Side-chain swaps in an antibody Fv designed against Ferpe_1091

The starting design was an antibody Fv, a heavy-chain (HC) and a light-chain (LC) variable domain, modelled on the nucleoid-associated protein Ferpe_1091 from Thermotogales. Computation, not experiment, supplied every structure and every effect on binding described here.

Target: MKKLKSFGGRNLGGGGGAPGIPKNFAELQRLQMKMEEELKNLEESFAQEQVEVEVGGGALKIVATCDRQIRDIVYDKELLDDLEMFNDMLKTAMSEVWQKVESIREEKTNEIIAKYNPLA

Starting design: VH: EVQLLESGGGLVQPGGSLRLSCAASGFNMGFYAMNWVRQAPGKGLEWVSSIGLGPFDIYYADSVKGRFTISRDNSKNTLYLQMNSLRAEDTAVYYCAGTTVFGVMAVWGQGTTVTVSS VL: DIQMTQSPSSLSASVGDRVTITCRSSQRENVIINWYQQKPGKAPKLLIFVNDFLRSGVPSRFRGSGSETDFTLTISGLQPEDSATYYCQQARRYSHTFGGGTKVEIK

Co-folded model of the target and the binder:
């Protein structure tokens, strides 16, 4: 966390990418709106951000995008010889892929929030 | 035209439950950290709980931890407070407030009254 | 964790007077204080944000000042409509602490 003094107008225009402390209420509102725009753009970008998980040494792979859509399920056909194991592997792979998607969404959302909210 | 409107207050016995709602209009609640702030009769303001922009950004005052649950539904533009195991000291007007960047509570509702009494 | 000590708890003053309300934070660094005005039966209203900036439409007779742990709200030239309770709030990202409030009454 940065000190308040470093945000109090004296660091306006610094090369860190973070906005300075607003000088008036109109600037506060503009910073809020800018954060809203960045969050909206981030949400739109999740459709193009892919993640993959593999289980069973690569015998089963799931591909998803961070907008919470499954894009592909790829598996070795030998898994069909044991449907209980295949089912268990699917459950594991699905759990892992959603954890990965939510982790990426959280990380990227927090980066934007921290940029506009330098508070503890 | 920006408004927050609380509802769900009422009279309840100790140990009971209530669910408060706060409907937002004129702005998108999903871009604000949202708060419940309460005020007991004749007393000052007490922050109760916040829900931030991320899925795990939920915080409670020590006095309500384990009994109250904050949540929101951004598709309905509505904030909630589930209050369980209510006590007499929970008697208050409950305000909903929206926080801008820098922790500024710029938008407040008019409050809903919760009375916990035998 | 954070304690906000606000004083006085009440005061009575005449129209035209200068009044001063103080808040002290138990946190030593990176303190951001917002100030709110609350009239009876009404919700609080933001008055001053980020220590010393006025919300749009707030009269210039209101002034926030202070640094580190000690912050003040000053009303220079008290008006009848300033009769209210004033609260400081230490802001954190998602956890907030209010001072105990100062009731300002007109004599």
């Amino acid at each position: 966390m940065k000190k308040l003094k470093s945000f109090g107008g004296r660091n306006l225009g610094g090369g860190g990418g973070a906005p300075g402390i607003p000088k008036n209420f109109a600037e506060l509102q503009r910073l809020q709106m800018k954060m809203e725009e960045e969050l909206k753009n981030l949400e739109e970008s999740f459709a193009q951000e892919q993640v993959e998980v593999e289980v069973g040494g690569g015998a089963l792979k799931i591909v998803a995008t961070c907008d919470r859509q499954i894009r592909d399920i790829v598996y070795d056909k030998e898994l069909l010889d044991d449907l209980e194991m295949f089912n268990d592997m699917l459950k594991t792979a699905m759990s892992e892929v959603w954890q990965k998607v939510e982790s990426i969404r959280e990380e990227k959302t927090n980066e934007i929030i921290a940029k506009y909210n330098p508070l503890a | 035209e920006v408004q927050l409107l609380e509802s769900g207050g009422g009279l309840v016995q100790p140990g009971g439950s209530l669910r408060l709602s706060c409907a937002a209009s004129g702005f998108n609640m999903g871009f604000y950290a949202m708060n419940w702030v309460r005020q007991a009769p004749g007393k000052g303001l007490e922050w109760v709980s916040s829900i931030g922009l991320g899925p795990f950004d939920i915080y409670y005052a020590d006095s309500v931890k384990g009994r109250f649950t904050i949540s929101r539904d951004n598709s309905k533009n509505t904030l909630y407070l589930q209050m369980n195991s209510l006590r007499a000291e929970d008697t208050a007007v409950y305000y909903c407030a929206g926080t801008t960047v820098f922790g500024v509570m710029a938008v407040w509702g008019q409050g809903t009254t919760v009375t916990v009494s035998s | 964790d954070i304690q906000m000590t606000q004083s006085p708890s009440s005061l009575s003053a005449s129209v035209g007077d200068r009044v001063t309300i103080t808040c002290r934070s138990s946190q030593r660094e990176n303190v951001i204080i917002n100030w709110y005005q609350q009239k009876p039966g009404k919700a609080p209203k933001l008055l001053i944000f980020v220590n010393d900036f006025l919300r749009s439409g707030v009269p210039s007779r209101f002034r926030g000042s202070g640094s580190e742990t000690d912050f003040t709200l000053t009303i220079s030239g008290l008006q009848p409509e300033d009769s209210a309770t004033y609260y400081c709030q230490q802001a954190r990202r998602y956890s907030h602490t209010f001072g105990g409030g100062t009731k300002v009454e007109i004599k």

Numbering runs sequentially along each chain. Binder residues carry HC or LC, and residues without a prefix are the target's.

The Fv lay across a largely helical surface. In CDR-H3, HC Val101 nestled against Gln32, Met35, Tyr116 and Asn117, while HC Phe102 reached Ile21, Pro22 and Pro118. CDR-H1 faced Gln32, Glu36 and Leu39, and CDR-H2 met Met35, Glu106 and Ile113. The light chain gathered around Phe25, and LC Arg93 hydrogen-bonded to the backbone of Asn117 and Leu119. Each mutant was built from, and compared with, the incumbent, the best design up to that point.

The first mutant was HC Phe31Leu + HC Leu53Gly. The phenylalanine had rested on Glu36 and Leu39, with a backbone hydrogen bond to Gln32, and the leucine had touched Met35 and Ile113. Carrying these swaps, the binder was predicted to interact far more weakly than the incumbent. It could not be placed reliably on the target, so there were no new contacts to interpret. Shrinking both hydrophobic side chains may have removed too much support, though neither can be blamed alone.

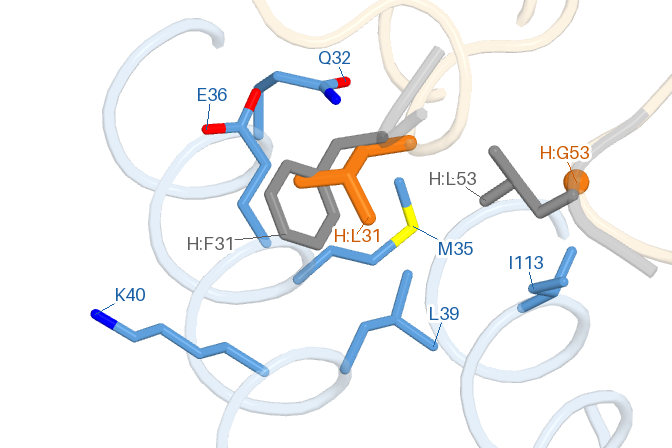
HC Phe31Leu + HC Leu53Gly near Met35, Glu36, Leu39 and Ile113, with old side chains gray, new ones orange and target residues blue. Here and below, any dashes link polar atoms that lie close in one sampled model; the text counts only contacts that most of the models share.

Next came HC Leu53Pro + HC Asp57Asn + HC Phe102Met. The leucine had lain on Met35 and Ile113, the aspartate had grazed Asn110 and Ile113, and the phenylalanine had covered Ile21, Pro22 and Pro118. Our model estimated that binding was essentially unchanged. The proline kept Ile113, the asparagine hydrogen-bonded to Asn110, and the methionine turned to Leu28. Gains and losses may have cancelled.

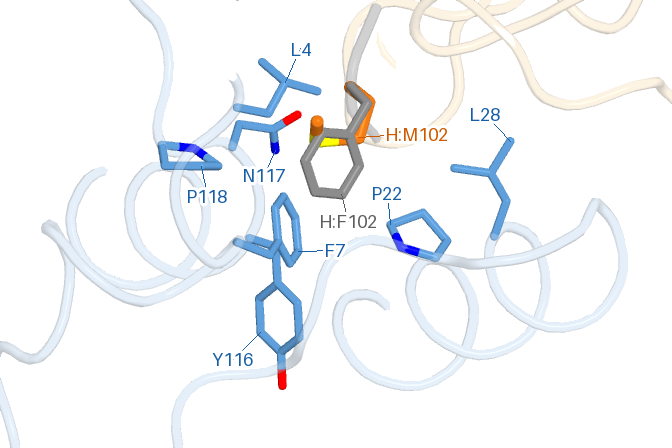
HC Phe102Met among Pro22, Leu28, Asn117 and Pro118.

HC Val101Leu lengthened the side chain lodged between Gln32, Met35, Tyr116 and Asn117. This mutant was computed to be about as good a binder as the incumbent. The leucine kept those neighbours and added Leu31, but HC Leu53 left Met35 and HC Phe102 lost its backbone hydrogen bond to Asn117. The site apparently had room for leucine, at some cost nearby.

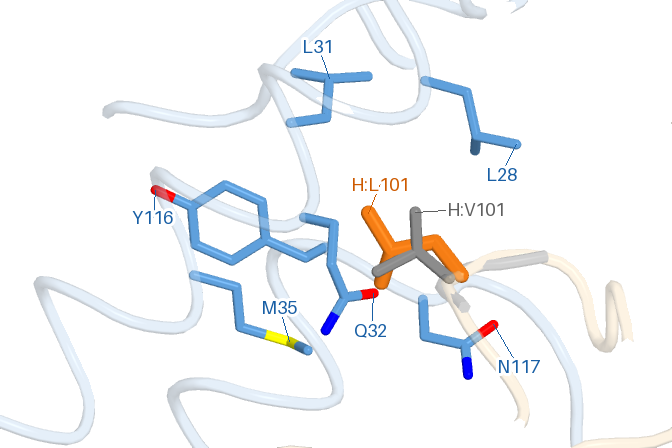
HC Val101Leu with Leu31, Gln32, Met35, Tyr116 and Asn117.

LC Arg92Met replaced a CDR-L3 arginine that only brushed Leu119 and Ala120. For this binder, the swap was neutral in the prediction. The methionine merely skimmed Ala120, suggesting that the position was too peripheral for its charge to matter.

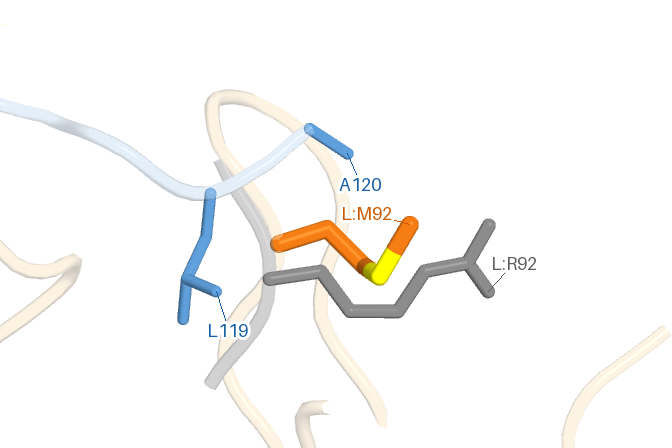
LC Arg92Met beside Leu119 and Ala120.

HC Thr100Ile + HC Val101Leu altered adjacent CDR-H3 residues. The threonine had leaned on Gln32, and the valine on Gln32, Met35, Tyr116 and Asn117. Following these swaps, the target was expected to be bound better, and the mutant became the incumbent. The isoleucine extended to Leu28, while the leucine again reached Leu31. Since the leucine alone had been neutral, the isoleucine probably made the difference, alone or in concert with it. Isoleucine keeps threonine's branched shape but offers carbon in place of a hydroxyl, which suits a leucine neighbour.

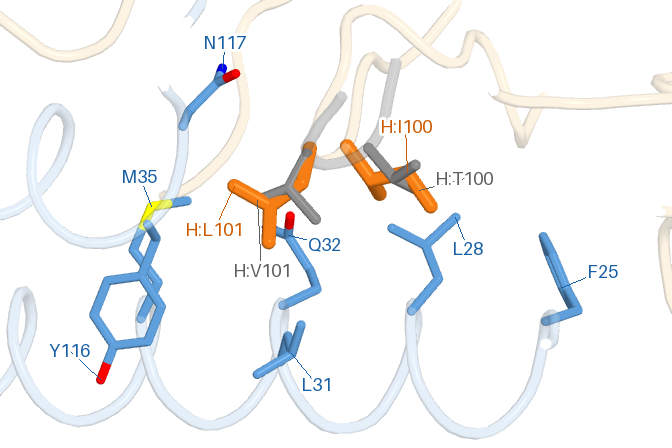
HC Thr100Ile + HC Val101Leu against Leu28, Leu31, Gln32 and Met35.

HC Tyr32Arg changed a CDR-H1 tyrosine that now touched Gln32 and hydrogen-bonded to Glu36. With this swap, the modelled interaction was stronger than the incumbent's, and the arginine was carried forward. It lay along Glu36 and formed a salt bridge with it, while LC Arg93 gained a hydrogen bond to Asn110. Answering the carboxylate with a positive charge rather than a neutral hydroxyl was the likely benefit.

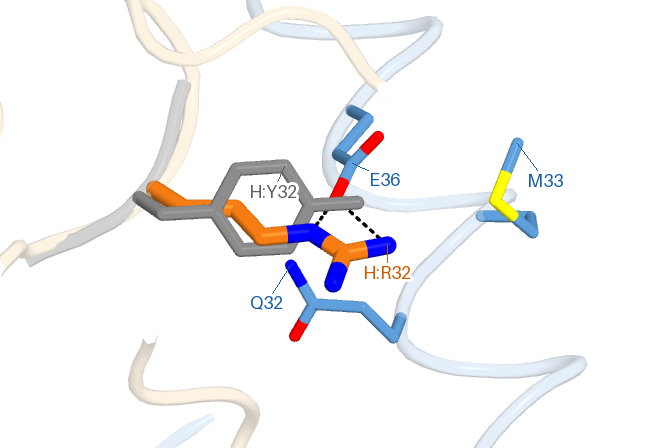
HC Tyr32Arg near Gln32, Met33 and Glu36.

HC Phe31Tyr added a hydroxyl to the ring lying over Glu36, Leu39 and Lys40. The model estimated no real change in binding. The tyrosine kept the same neighbours and made no new hydrogen bond, so the ring itself seemed to do the work.

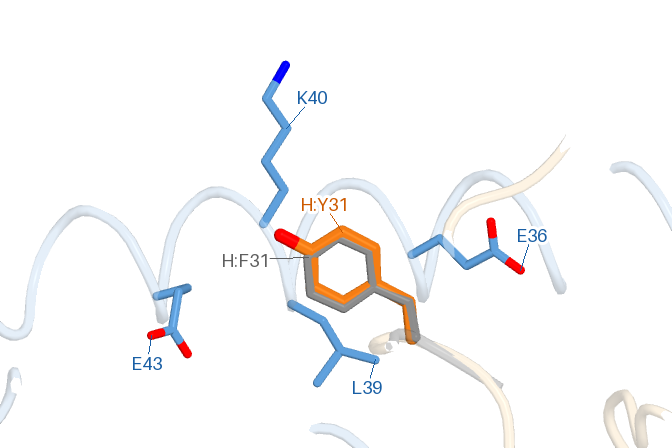
HC Phe31Tyr with Glu36, Leu39, Lys40 and Glu43.

HC Phe56Tyr + LC Phe53Leu changed one ring that rested on Glu102 and Glu106 and another that touched Ile21 and Lys23. The mutant was predicted to bind as well as the incumbent, or nearly so. The tyrosine retained both glutamates, and the leucine kept only Lys23. Neither the added hydroxyl nor the lost Ile21 contact appeared to count for much.

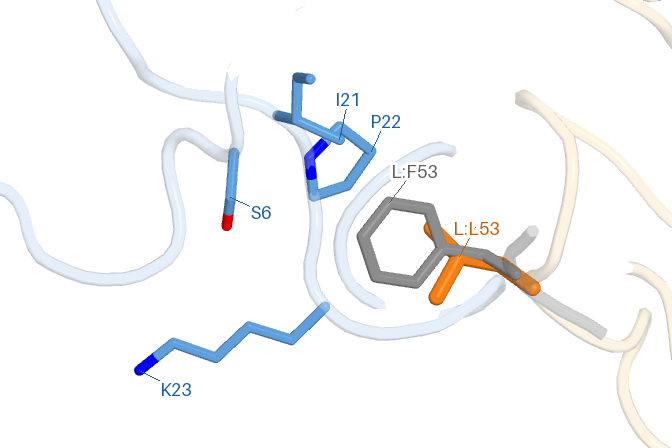
LC Phe53Leu near Ile21, Pro22 and Lys23.

In HC Phe102Leu + LC Ile32Ala + LC Arg55Leu, the outgoing phenylalanine had touched Leu12, Pro22 and Leu28, the isoleucine Phe7 and Leu119, and the arginine Phe25. The combination was computed to be roughly binding-neutral. HC Leu102 settled among Pro22, Leu28, Pro118 and Leu119, the alanine kept Leu119, and LC Leu55 stayed on Phe25. These nonpolar patches seemed to accept hydrophobic side chains of varied shape.

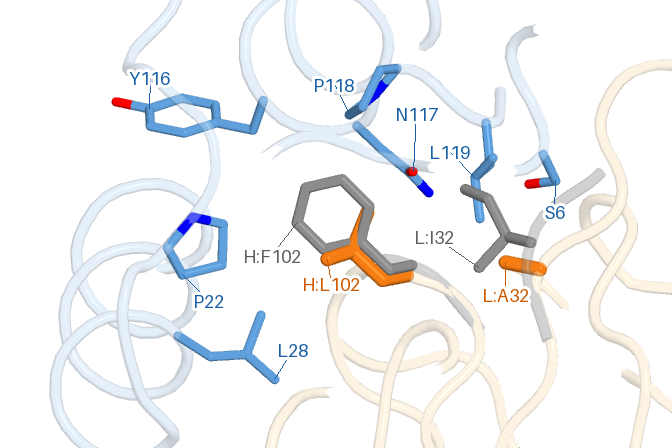
HC Phe102Leu + LC Ile32Ala with Pro22, Leu28, Pro118 and Leu119.

HC Arg32Gly + LC Arg55Lys + LC Ser56Thr replaced the arginine paired with Glu36 and two residues bordering Phe25. After these swaps, the target was expected to be bound worse than by the incumbent. The glycine made no lasting contact, the lysine stayed on Phe25, and the threonine only grazed Phe25 and Ala26. Losing the salt bridge was the most plausible cause, although it was not isolated.

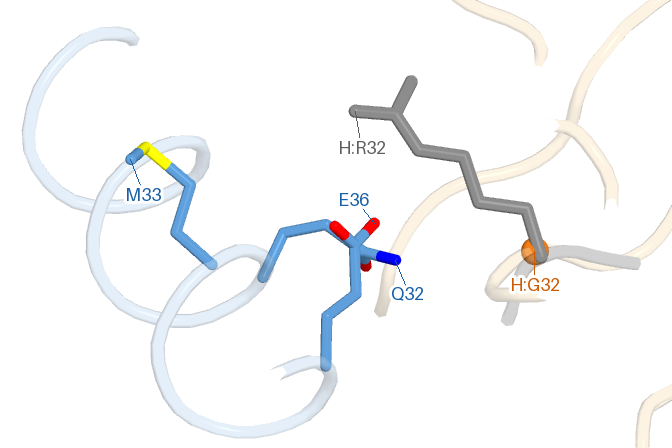
HC Arg32Gly near Gln32, Met33 and Glu36.

HC Gly103Met + LC Asn30Thr changed a glycine just within reach of Leu119 and an asparagine resting on Phe7. This mutant's predicted interaction was weaker than the incumbent's. The methionine did pack against Leu119, but the threonine lost Phe7, and over in CDR-H2, HC Pro55 came away from Glu102, Arg105 and Glu106. A local gain may have been outweighed by these losses, with either swap possibly responsible.

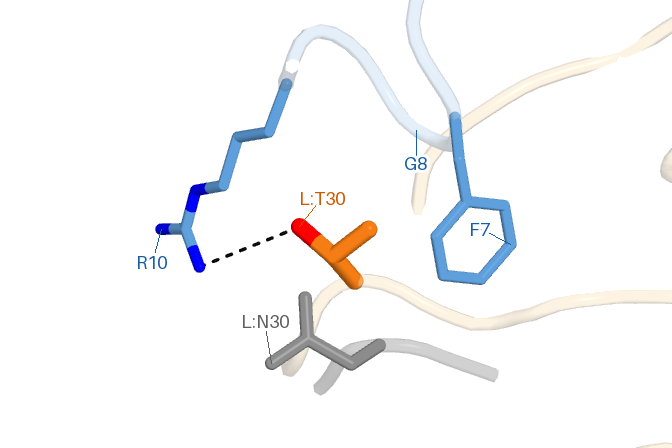
LC Asn30Thr beside Phe7, Gly8 and Arg10.

HC Leu53Pro + LC Asp52Gln + LC Arg55Gly replaced a leucine on Leu39 and Ile113, an aspartate with no stable target contact, and the arginine on Phe25. Our model estimated that the set boosted binding, and it became the incumbent. The proline kept only Ile113, the glutamine stayed clear of the target, and the glycine hardly reached Phe25, so the swapped residues' own contacts did not explain the gain. Elsewhere, HC Phe56 made a backbone hydrogen bond to Glu106, HC Ile100 reached Phe25, and LC Arg93 traded Asn110 for the backbone of Asn117. The loops may have seated better, but no single swap can take the credit.

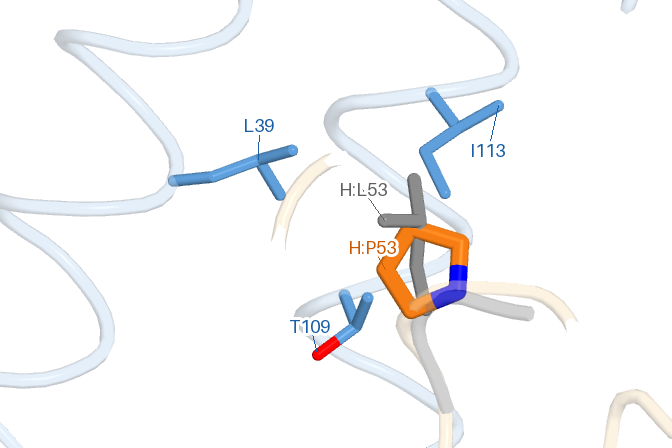
HC Leu53Pro with Leu39, Thr109 and Ile113.

HC Phe102Asp + LC Glu29Asp + LC Phe49Tyr changed the ring amid Phe7, Pro22, Leu28 and Pro118, a glutamate that did not engage the target, and a framework ring on Asn24, Phe25 and Leu28. The mutant was computed to be a worse binder than the incumbent. HC Asp102 only brushed Asn117, and LC Asp29 remained out of contact. The tyrosine hydrogen-bonded to the backbone of Pro22 and Asn24, but the Fv shifted and HC Leu101 lost its packing against Gln32 and Met35. A carboxylate probably suited this greasy site poorly, unlike the methionine and leucine tried earlier, though the other swaps may have contributed.

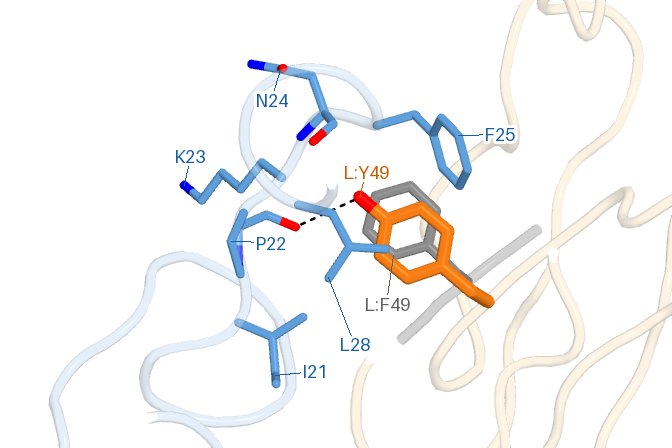
LC Phe49Tyr with Pro22, Asn24, Phe25 and Leu28.

HC Gly54Tyr put a ring where a CDR-H2 glycine had lightly touched Glu106 and Thr109. For this binder, the swap was predicted to hinder binding severely. The tyrosine hydrogen-bonded to Glu102 and lay against Arg105, Glu106 and Thr109, yet HC Pro53 lost Ile113, HC Pro55 lost Arg105 and HC Phe56 lost Glu102. The turn may have needed glycine's small size or backbone freedom to lie close to the helix.

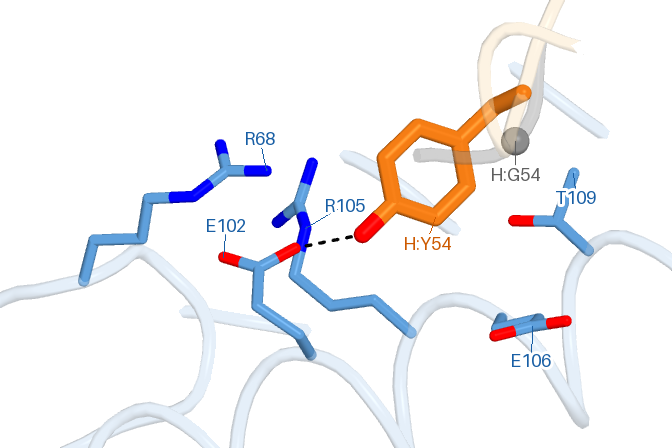
HC Gly54Tyr near Glu102, Arg105, Glu106 and Thr109.

HC Gly54Asp + LC Ile32Glu + LC Phe49Tyr replaced that same glycine, the isoleucine on Phe7 and Leu119, and the ring on Asn24, Phe25 and Leu28. Following these swaps, the target was expected to be bound worse than by the incumbent. The aspartate sat close to the like-charged Glu106, and the glutamate left both former partners for Leu12. The tyrosine again hydrogen-bonded to the target backbone, and again the Fv shifted, with HC Pro55 and HC Phe56 losing contacts to the helix. Repulsion, a disturbed turn and lost hydrophobic packing could all have contributed.

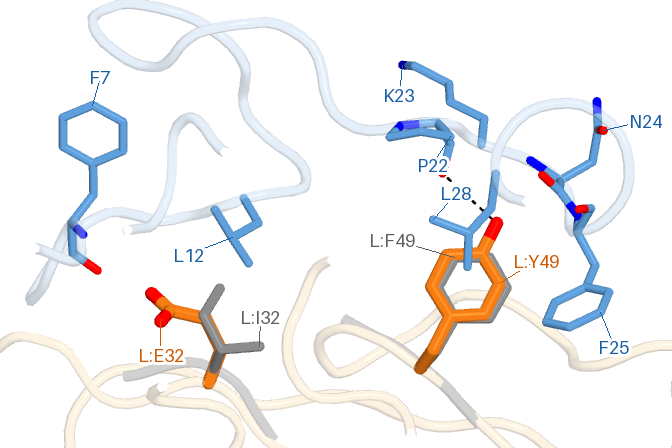
LC Phe49Tyr + LC Ile32Glu with Phe7, Leu12, Asn24, Phe25 and Leu28.

The best design overall carried HC Tyr32Arg + HC Leu53Pro + HC Thr100Ile + HC Val101Leu + LC Asp52Gln + LC Arg55Gly. It was predicted to bind far better than the starting design, with a confidently modelled interface.

Final design: VH: EVQLLESGGGLVQPGGSLRLSCAASGFNMGFRAMNWVRQAPGKGLEWVSSIGPGPFDIYYADSVKGRFTISRDNSKNTLYLQMNSLRAEDTAVYYCAGTILFGVMAVWGQGTTVTVSS VL: DIQMTQSPSSLSASVGDRVTITCRSSQRENVIINWYQQKPGKAPKLLIFVNQFLGSGVPSRFRGSGSETDFTLTISGLQPEDSATYYCQQARRYSHTFGGGTKVEIK

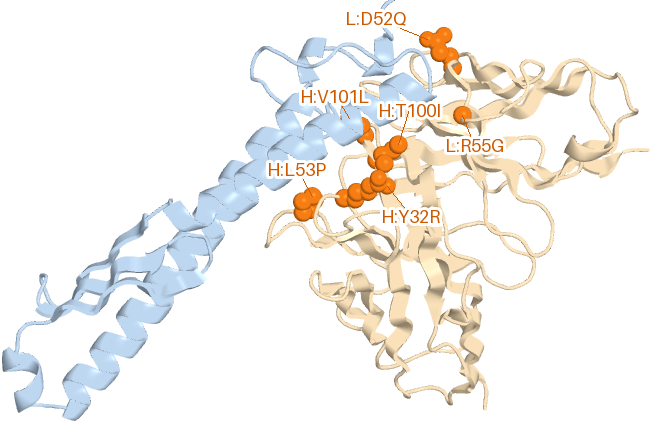
The whole final complex, with the target pale blue, the binder pale orange and the side chains that differ from the start as orange spheres.

Against this target, the predictions favored a hydrophobic CDR-H3: isoleucine at HC 100 for Phe25 and Leu28, leucine at HC 101 for Leu31, Met35 and Tyr116, and a sizeable nonpolar residue at HC 102 for Pro22 and Pro118. Beside this core they favored arginine at HC 32 opposite Glu36, an aromatic ring at HC 31 over Leu39, and a compact CDR-H2 turn, with proline at HC 53, glycine at HC 54 and a ring at HC 56. On the light chain, the best design kept LC Phe49 on Phe25, LC Ile32 on Phe7 and Leu119, and LC Arg93 bonded to the target's C-terminal backbone.

The predictions most clearly disfavored bulk at HC 54. Evidence from combined swaps also argued against acids near Glu106 or the nonpolar patches, and against shrinking HC 31 and HC 53 together. Tyrosine at LC 49 appeared only in mutants with weaker predicted binding, so it remained suspect. New contacts tended to be favored only when the surrounding loops stayed seated.